The target is an autoinducer binding domain-containing protein from Bradyrhizobium.

Target sequence: MDLFSFTECANQTHSLRALFELLVSCATEEGFSEVAYGALNFVEPLRLAEYPPPTVAMKWPPDWCDRYLKRKYHTIDPVVRRTPMLSRPFVWEQLADHYQLQPDERRVLDEAREAGLKHGMSVPLYGPLGRVSVVSFASPSDDADPQDRIGHLNALAWHFHTAYGARRRSR

Starting minibinder sequence: SMYEESLEFIKENFKDEKERKEKIEIAKKVYKKLGEKDDDVEDVVKVQMFGNSILVIDVKKGFVYVYKDEDEFLLDMN

The two are predicted to dock like this:
């Protein structure tokens, strides 16, 4: 499904769950079937190990979802920590190249890769009231390179974010 | 059943008796609402709660949805 068709389908989608499932379907066609959407705050509560996680929706391998949630990996996840500091989409390996990640941050990325998130990227998303969100896309394939699809995935994430935000406010 | 597992999770995570009873009632409402659209919810969906947040975990499709409170969940069901 191209970006124009995605936007039209998103406008006809009345359920936020159906909207996320549409996003996952489109990302899967690009080879990135593992998707997560998180509502981050630029305020300190996320760094205080707030419970629950900032996750809004995710489609990950079930065992990885379970471990991530039980171990509260959002508190040490370098994607969660670094996204508010970035203005462009980034490939996860680029975080490790540009920052000295702590051992626990590196372990989360390593465990994600072992669980089937072999290569991933994230899109910082900015909205009203200074809110920061993130969509992350990952592939279970060792051959996938997020850089090859980064423009298309970024556009999908922004269209999803706009549609999702509008539905929440329309109430 | 996933329904029974969800109730056990709530009992383990909410030690205060009054709060635990409240959370169990919310979980029952969540299952009732989800069941209006699907007959097998009690078999394939787990519901977990952390504070006021509600996690809806579809183990068949591999989707997880997180709502900040019961109102956000009900909003998404419309």
């Amino acid at each position: 499904m191209d970006l124009f068709s995605f936007t039209e389908c998103a406008n006809q989608t009345h359920s936020l769950r159906a909207l996320f499932e549409l996003l996952v379907s489109c990302a899967t066609e690009e080879g990135f079937s593992e998707v997560a959407y998180g509502a981050l705050n630029f305020v300190e509560p996320l760094r205080l190990a707030e419970y629950p996680p900032p996750t809004v929706a995710m489609k990950w391998p079930p065992d990885w979802c379970d471990r991530y949630l039980k171990r509260k990996y959002h508190t040490i996840d370098p994607v969660v920590r670094r996204t508010p500091m970035l203005s462009r989409p980034f490939v996860w390996e680029q975080l490790a190249d540009h920052y000295q990640l702590q051992p626990d941050e590196r372990r989360v990325l390593d465990e994600a890769r072992e669980a089937g998130l072999k290569h991933g990227m994230s899109v910082p998303l900015y909205g009203p009231l200074g809110r920061v969100s993130v969509v992350s896309f990952a592939s279970p394939s060792d051959d996938a390179d997020p850089q090859d699809r980064i423009g298309h995935l970024n556009a999908l994430a922004w269209h999803f974010h706009t549609a999702y935000g509008a539905r929440r406010r329309s109430r | 059943s996933m329904y029974e597992e969800s109730l056990e999770f709530i009992k383990e995570n909410f030690k205060d008796e009054k709060e635990r009873k409240e959370k169990i009632e919310i979980a029952k409402k969540v299952y009732k609402k989800l069941g209006e659209k699907d007959d097998d919810v009690e078999d394939v969906v787990k519901v977990q709660m952390f504070g006021n947040s509600i996690l809806v975990i579809d183990v068949k499709k591999g989707f997880v949805y997180v709502y900040k409170d019961e109102d956000e969940f009900l909003l998404d069901m419309n």

All structures here are predicted, and each effect on binding is a computed judgment of the interface, not a measurement.

## Candidate 1: position 75

Mutating the binder's leucine 75 to glutamate is predicted to be harmless, but no better than the start. In the third helix, Leu75 rests against target Arg171. Glutamate keeps that contact and adds a salt bridge, perhaps too exposed to water to be worth much. The starting design stays.

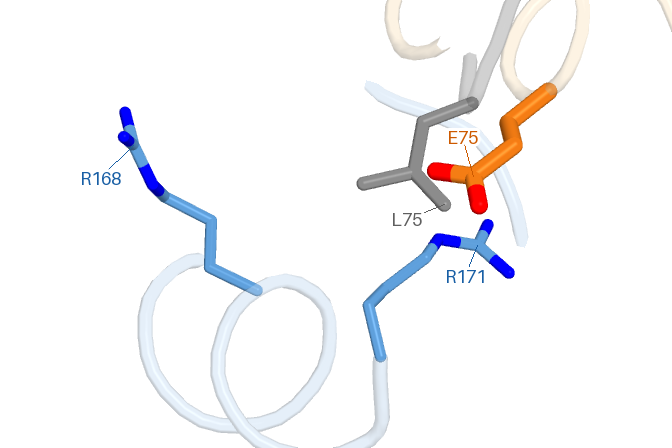
Leucine 75 to glutamate, with the old side chain gray, the new one orange, and target Arg168 and Arg171 blue. Dashes in these pictures mark polar contacts in a single prediction; the text follows the consensus of the predictions, so the two can differ.

## Candidate 2: positions 67, 76 and 78

Tyrosine 67 to aspartate, aspartate 76 to alanine and asparagine 78 to tyrosine together score far below the start. No reliable placement of the binder emerges. Beforehand, binder Asp76 hydrogen-bonds to the backbone of target Leu16, while binder Tyr67 only grazes target Arg17 and binder Asn78 has no stable partner. Losing that hydrogen bond is a plausible cause, though it is not isolated here.

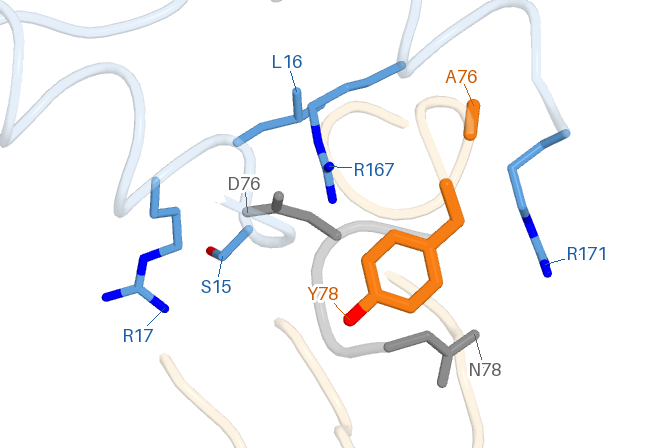
Aspartate 76 to alanine and asparagine 78 to tyrosine, overlaid on the earlier pose near target Ser15, Leu16 and Arg17.

## Candidate 3: positions 34, 61 and 67

Computed binding goes down sharply with leucine 34 to valine, lysine 61 to aspartate and tyrosine 67 to leucine. The binder's placement is again uncertain. Its original Leu34 and Tyr67 only brush target Arg17, and its Lys61 only brushes target Lys59, so the contacts do not explain the loss.

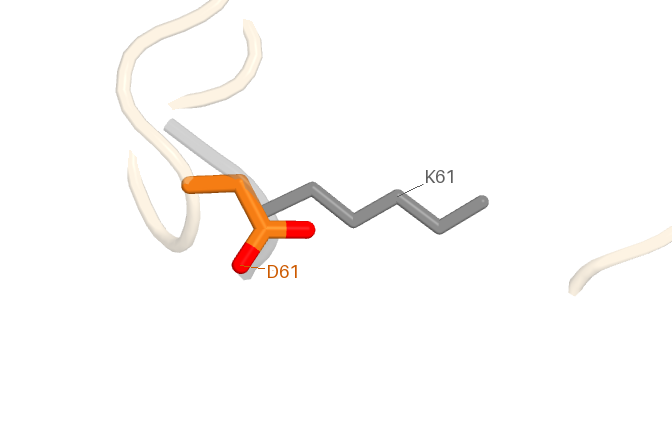
Lysine 61 to aspartate, with no target residue near enough to draw.

## Candidate 4: position 65

Tyrosine 65 to phenylalanine is predicted to be helpful. On the binder's third strand, the tyrosine lies against target Arg17, Phe20 and Ala57, hydrogen-bonding to target Glu21 and the Arg17 backbone. Phenylalanine gives up those bonds, keeps the packing and also reaches target Leu16, while binder Leu75 leaves target Arg171. This largely nonpolar site probably suits a ring with no hydroxyl to bury. The mutation is carried forward.

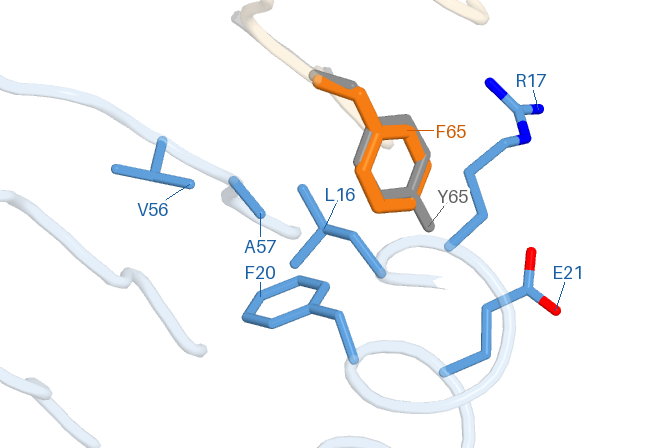
Tyrosine 65 to phenylalanine among target Leu16, Arg17, Phe20, Glu21 and Ala57.

## Candidate 5: positions 50, 66 and 72

Phenylalanine 50 to tyrosine, valine 66 to threonine and glutamate 72 to aspartate score level with the best design so far. Binder Tyr50 gains contact with target Pro52 and Pro53, the threonine adds a hydrogen bond to the backbone of target Thr55, and the aspartate pairs with target Arg171. Packing lost at target Val24 and Cys65 may offset these gains. None of the mutations is kept.

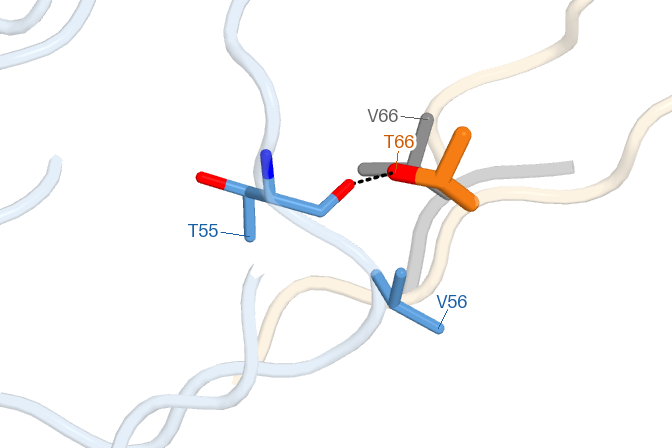
Valine 66 to threonine beside target Thr55 and Val56.

## Candidate 6: positions 55, 63 and 66

The combination of leucine 55 to isoleucine, phenylalanine 63 to arginine and valine 66 to isoleucine is disfavored by the calculation. On the third strand, binder Arg63 forms a salt bridge with target Glu21, but loses the ring's contacts with target Phe20 and Val24 and brings positive charge near target Lys59. Binder Ile55 remains peripheral, and binder Ile66 keeps its backbone pairing with target Val56. Repulsion may contribute, but the three effects cannot be separated.

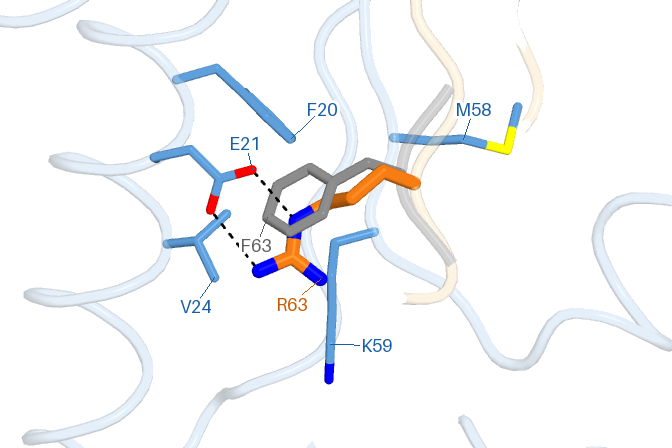
Phenylalanine 63 to arginine near target Phe20, Glu21, Val24 and Lys59.

## Candidate 7: positions 37, 63 and 72

Computed binding holds steady with lysine 37 to phenylalanine, phenylalanine 63 to glutamate and glutamate 72 to aspartate. Binder Glu63 lies along target Lys59 but also near the like-charged target Glu21. Neither Phe37 nor Asp72 of the binder makes a lasting contact. The ring at position 63 appears dispensable, although this candidate is not adopted.

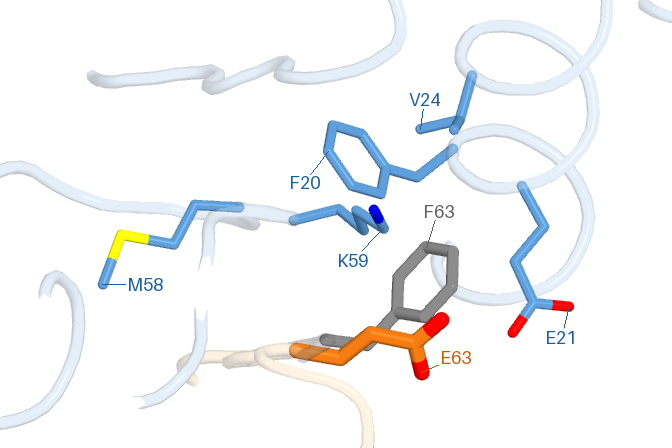
Phenylalanine 63 to glutamate near target Phe20, Glu21, Val24 and Lys59.

## Candidate 8: positions 63, 66 and 75

Phenylalanine 63 to glutamate, valine 66 to threonine and leucine 75 to glutamate together score above the best design so far. Binder Glu63 retains only the contact with target Lys59. The threonine keeps the backbone pairing with target Val56 and adds a hydrogen bond to the backbone of target Thr55, while binder Glu75 meets target Arg171. Elsewhere, binder Phe50 and Leu55 settle against target Pro53.

Threonine suits a strand much as valine does, and glutamates suit basic neighbors. Yet each mutation has already appeared in a candidate with no gain, so the credit belongs to the combination. All three are carried forward.

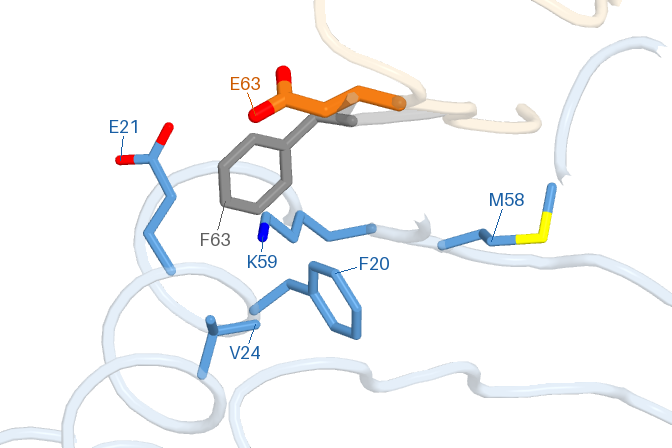
Phenylalanine 63 to glutamate, shown with target Glu21, Met58 and Lys59.

## Candidate 9: position 50

On its own, phenylalanine 50 to tyrosine is predicted to be harmless, without any gain. Either ring on the binder's first strand sits against target Pro52 and Pro53, so the hydroxyl seems to add little. Phenylalanine stays.

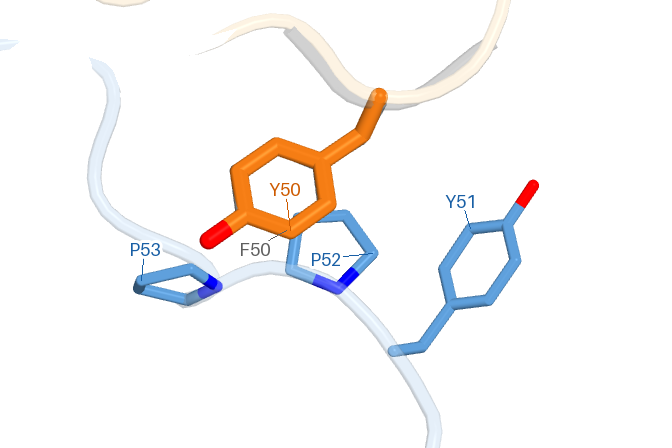
Phenylalanine 50 to tyrosine beside target Tyr51, Pro52 and Pro53.

## Candidate 10: positions 56, 62 and 72

With valine 56 to isoleucine, glycine 62 to alanine and glutamate 72 to tryptophan, computed binding goes down. Binder Ile56 has no stable target partner. The alanine keeps the backbone hydrogen bond to target Trp60 and touches target Lys59 and Pro62, but binder Glu63 loses its contact with that lysine. Tryptophan trades a salt bridge to target Arg171 for packing against target Arg168 and Arg171. The lost charge or crowding by the alanine could be responsible.

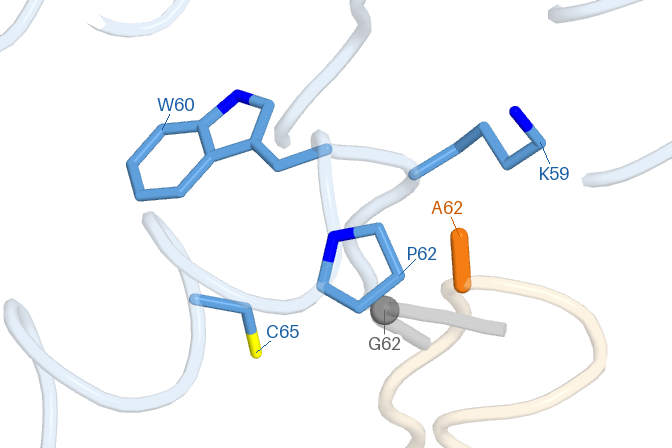
Glycine 62 to alanine near target Lys59, Trp60 and Pro62.

## Candidate 11: position 76

Aspartate 76 to tryptophan is predicted to be very harmful. In the best design so far, this third-helix aspartate hydrogen-bonds to target Ser15 and the backbone of target Leu16 and Arg17, and forms a salt bridge with that arginine. Tryptophan touches target Ser15, Leu16 and Arg167 but replaces none of the polar bonds. The binder shifts, and its Tyr67 and Met77 lose target Arg17. The small carboxylate probably caps the start of the target helix, which a bulky ring cannot do.

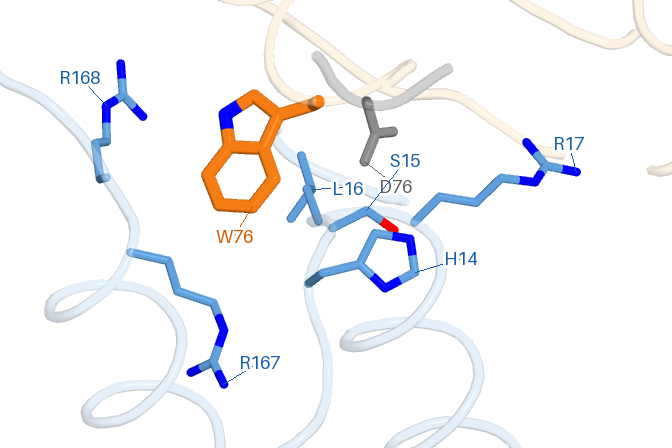
Aspartate 76 to tryptophan near target Ser15, Leu16, Arg17 and Arg167.

## Candidate 12: position 50

Phenylalanine 50 to leucine scores far below the best design so far. The ring covers target Pro52 and Pro53, whereas leucine meets target Tyr51 and Pro52. Since tyrosine is tolerated here, the prolines seem to need a flat aromatic face, and hydrophobicity alone appears insufficient.

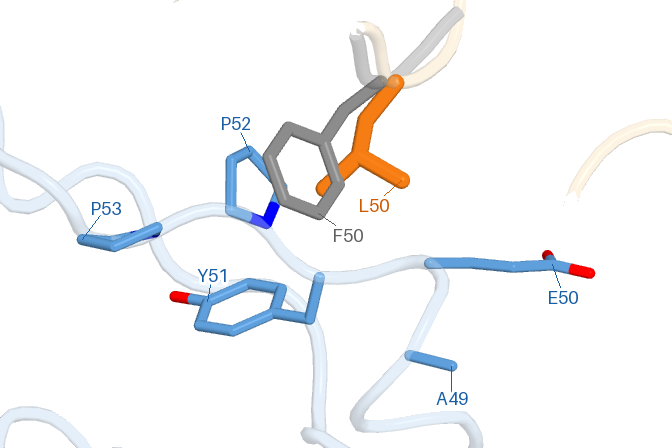
Phenylalanine 50 to leucine beside target Tyr51, Pro52 and Pro53.

## Candidate 13: positions 46, 72 and 76

The calculation strongly disfavors lysine 46 to glutamate, glutamate 72 to phenylalanine and aspartate 76 to phenylalanine in combination. Their respective salt bridges to target Asp66, Arg171 and Arg17 disappear. Binder Phe76 still touches the target, and binder Glu63 now pairs with target Arg17, but binder Tyr67 and Met77 let go of that arginine. The lost charge pairs probably matter, in unknown proportions.

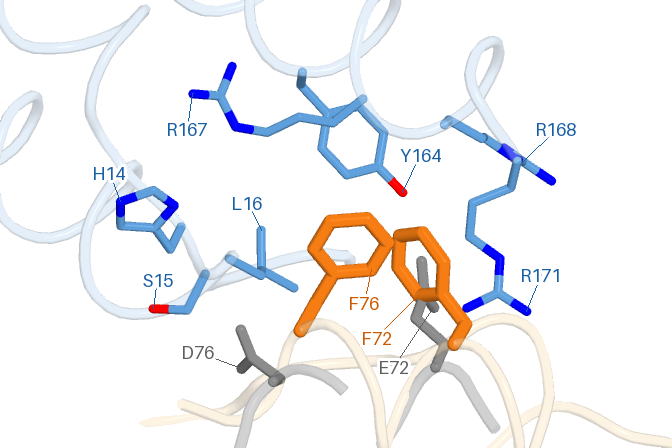
Aspartate 76 and glutamate 72, each mutated to phenylalanine, near target Ser15, Leu16, Tyr164, Arg167 and Arg171.

## Candidate 14: position 75

Glutamate 75 to glutamine leaves computed binding about the same. The neutral amide loses the contact with target Arg171, suggesting that neither this contact nor the charge is essential. The best design so far keeps its glutamate.

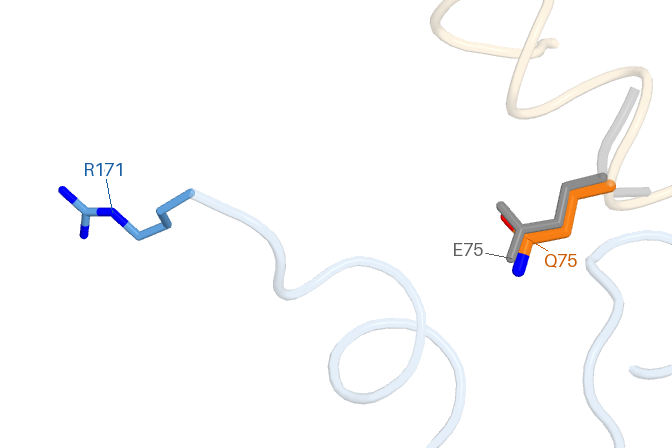
Glutamate 75 to glutamine beside target Arg171.

## Candidate 15: positions 61, 72 and 75

Lysine 61 to glutamate, glutamate 72 to arginine and glutamate 75 to leucine are predicted to be very harmful together. The binder adopts a different pose, with its residues 72 and 75 both detached from target Arg171. Its loop residue 61 moves from the fringe of target Trp60 and Pro62 to that of target Gly127 and Pro128. Reversing the charge opposite an arginine is a possible cause, though three mutations are involved.

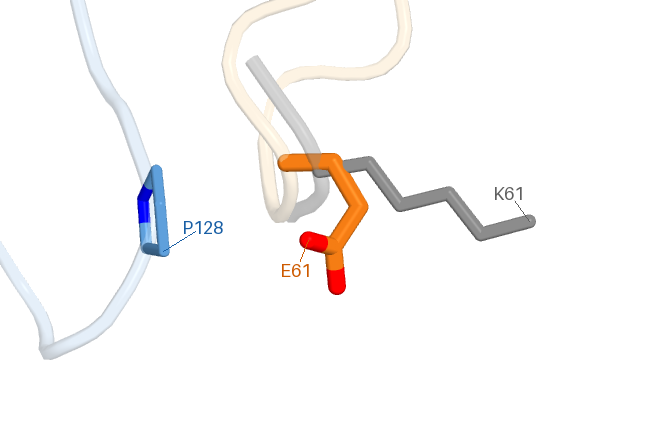
Lysine 61 to glutamate near target Pro128, with the old binder overlaid on the new pose.

## Candidate 16: position 76

Computed binding goes down steeply with aspartate 76 to alanine alone. The bonds to target Ser15, Leu16 and Arg17 vanish, and the binder docks differently. A small replacement is disfavored just as a large one is, which points to the missing carboxylate more than to crowding.

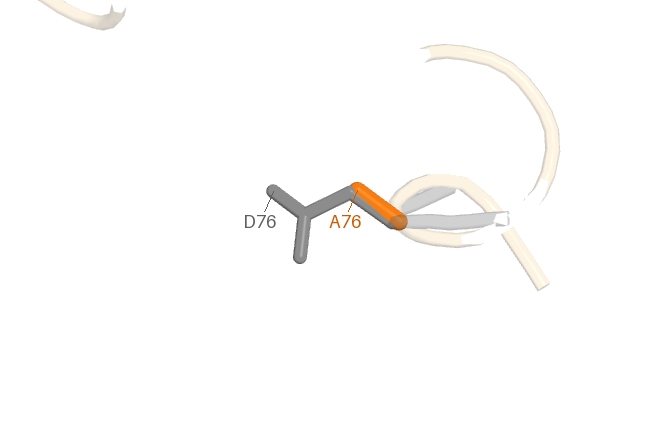
Aspartate 76 to alanine, with the old binder overlaid on the new pose and no target residue near enough to draw.

## Candidate 17: position 72

Glutamate 72 to arginine, by itself, is strongly disfavored by the calculation. The salt bridge from the third helix to target Arg171 is lost, the new side chain finds no stable partner, and the binder shifts. Like charges probably repel here, which could also account for candidate 15.

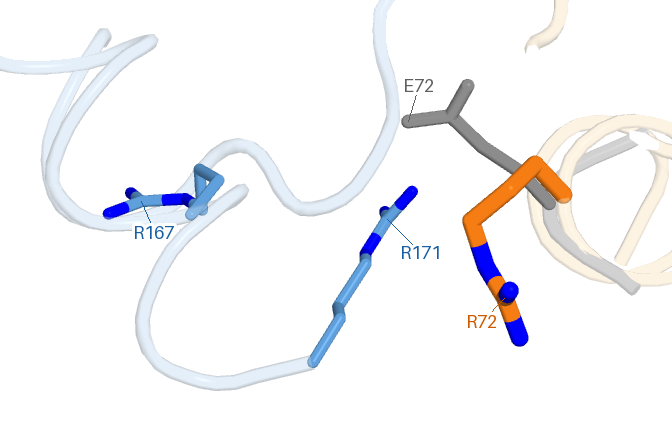
Glutamate 72 to arginine near target Arg167 and Arg171.

## Candidate 18: positions 59, 60 and 67

Valine 59 to serine, lysine 60 to tryptophan and tyrosine 67 to glutamine score far below the best design so far. No dependable complex is predicted. Before mutation, the two loop residues only skim target Pro62, while binder Tyr67 hydrogen-bonds to target Arg17. Every candidate that replaces this tyrosine loses a reliable pose, which suggests that it matters, but it is never mutated alone.

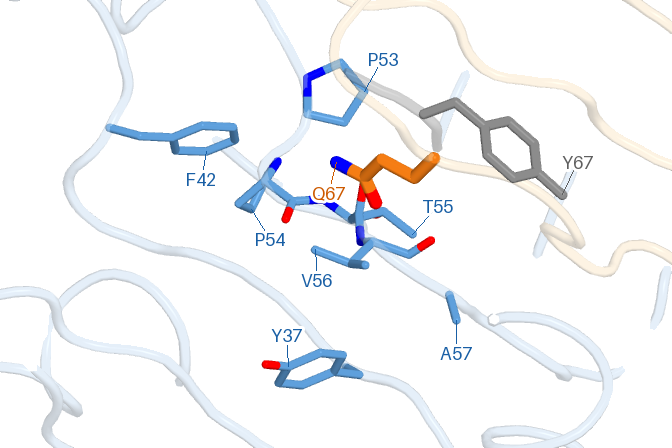
Tyrosine 67 to glutamine, overlaid on the earlier pose near target Thr55, Val56 and Ala57.

## The resulting design

Candidate 8 is the best overall and scores above the start, with a confidently predicted interface. It carries tyrosine 65 to phenylalanine, plus phenylalanine 63 to glutamate, valine 66 to threonine and leucine 75 to glutamate.

Final sequence: SMYEESLEFIKENFKDEKERKEKIEIAKKVYKKLGEKDDDVEDVVKVQMFGNSILVIDVKKGEVFTYKDEDEFLEDMN

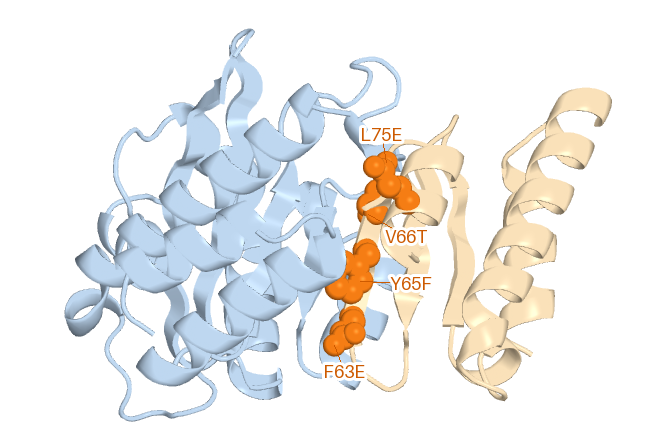
The final complex, with the target pale blue, the binder pale orange and the mutated side chains as orange spheres.

The predictions favor a binder whose third strand pairs with the target backbone, joining binder Gly62, Val64 and Thr66 to target Trp60, Met58 and Val56. At binder position 65 they prefer phenylalanine to tyrosine, against target Leu16, Phe20 and Ala57. At position 50 they favor either aromatic ring over leucine, facing target Pro52 and Pro53.

On the binder's third helix, they favor aspartate at 76 for target Ser15 through Arg17, and an acid at 72 for target Arg171. Binder positions 63, 66 and 75 are more permissive, with glutamate, threonine and glutamate favored as a set. The clearest things to avoid are removing the carboxylate at 76, putting arginine at 72 and losing the ring at 50. Replacing binder Tyr67, or placing an aromatic residue at 72 or arginine at 63, also looks unfavorable, though that evidence comes only from combined mutations.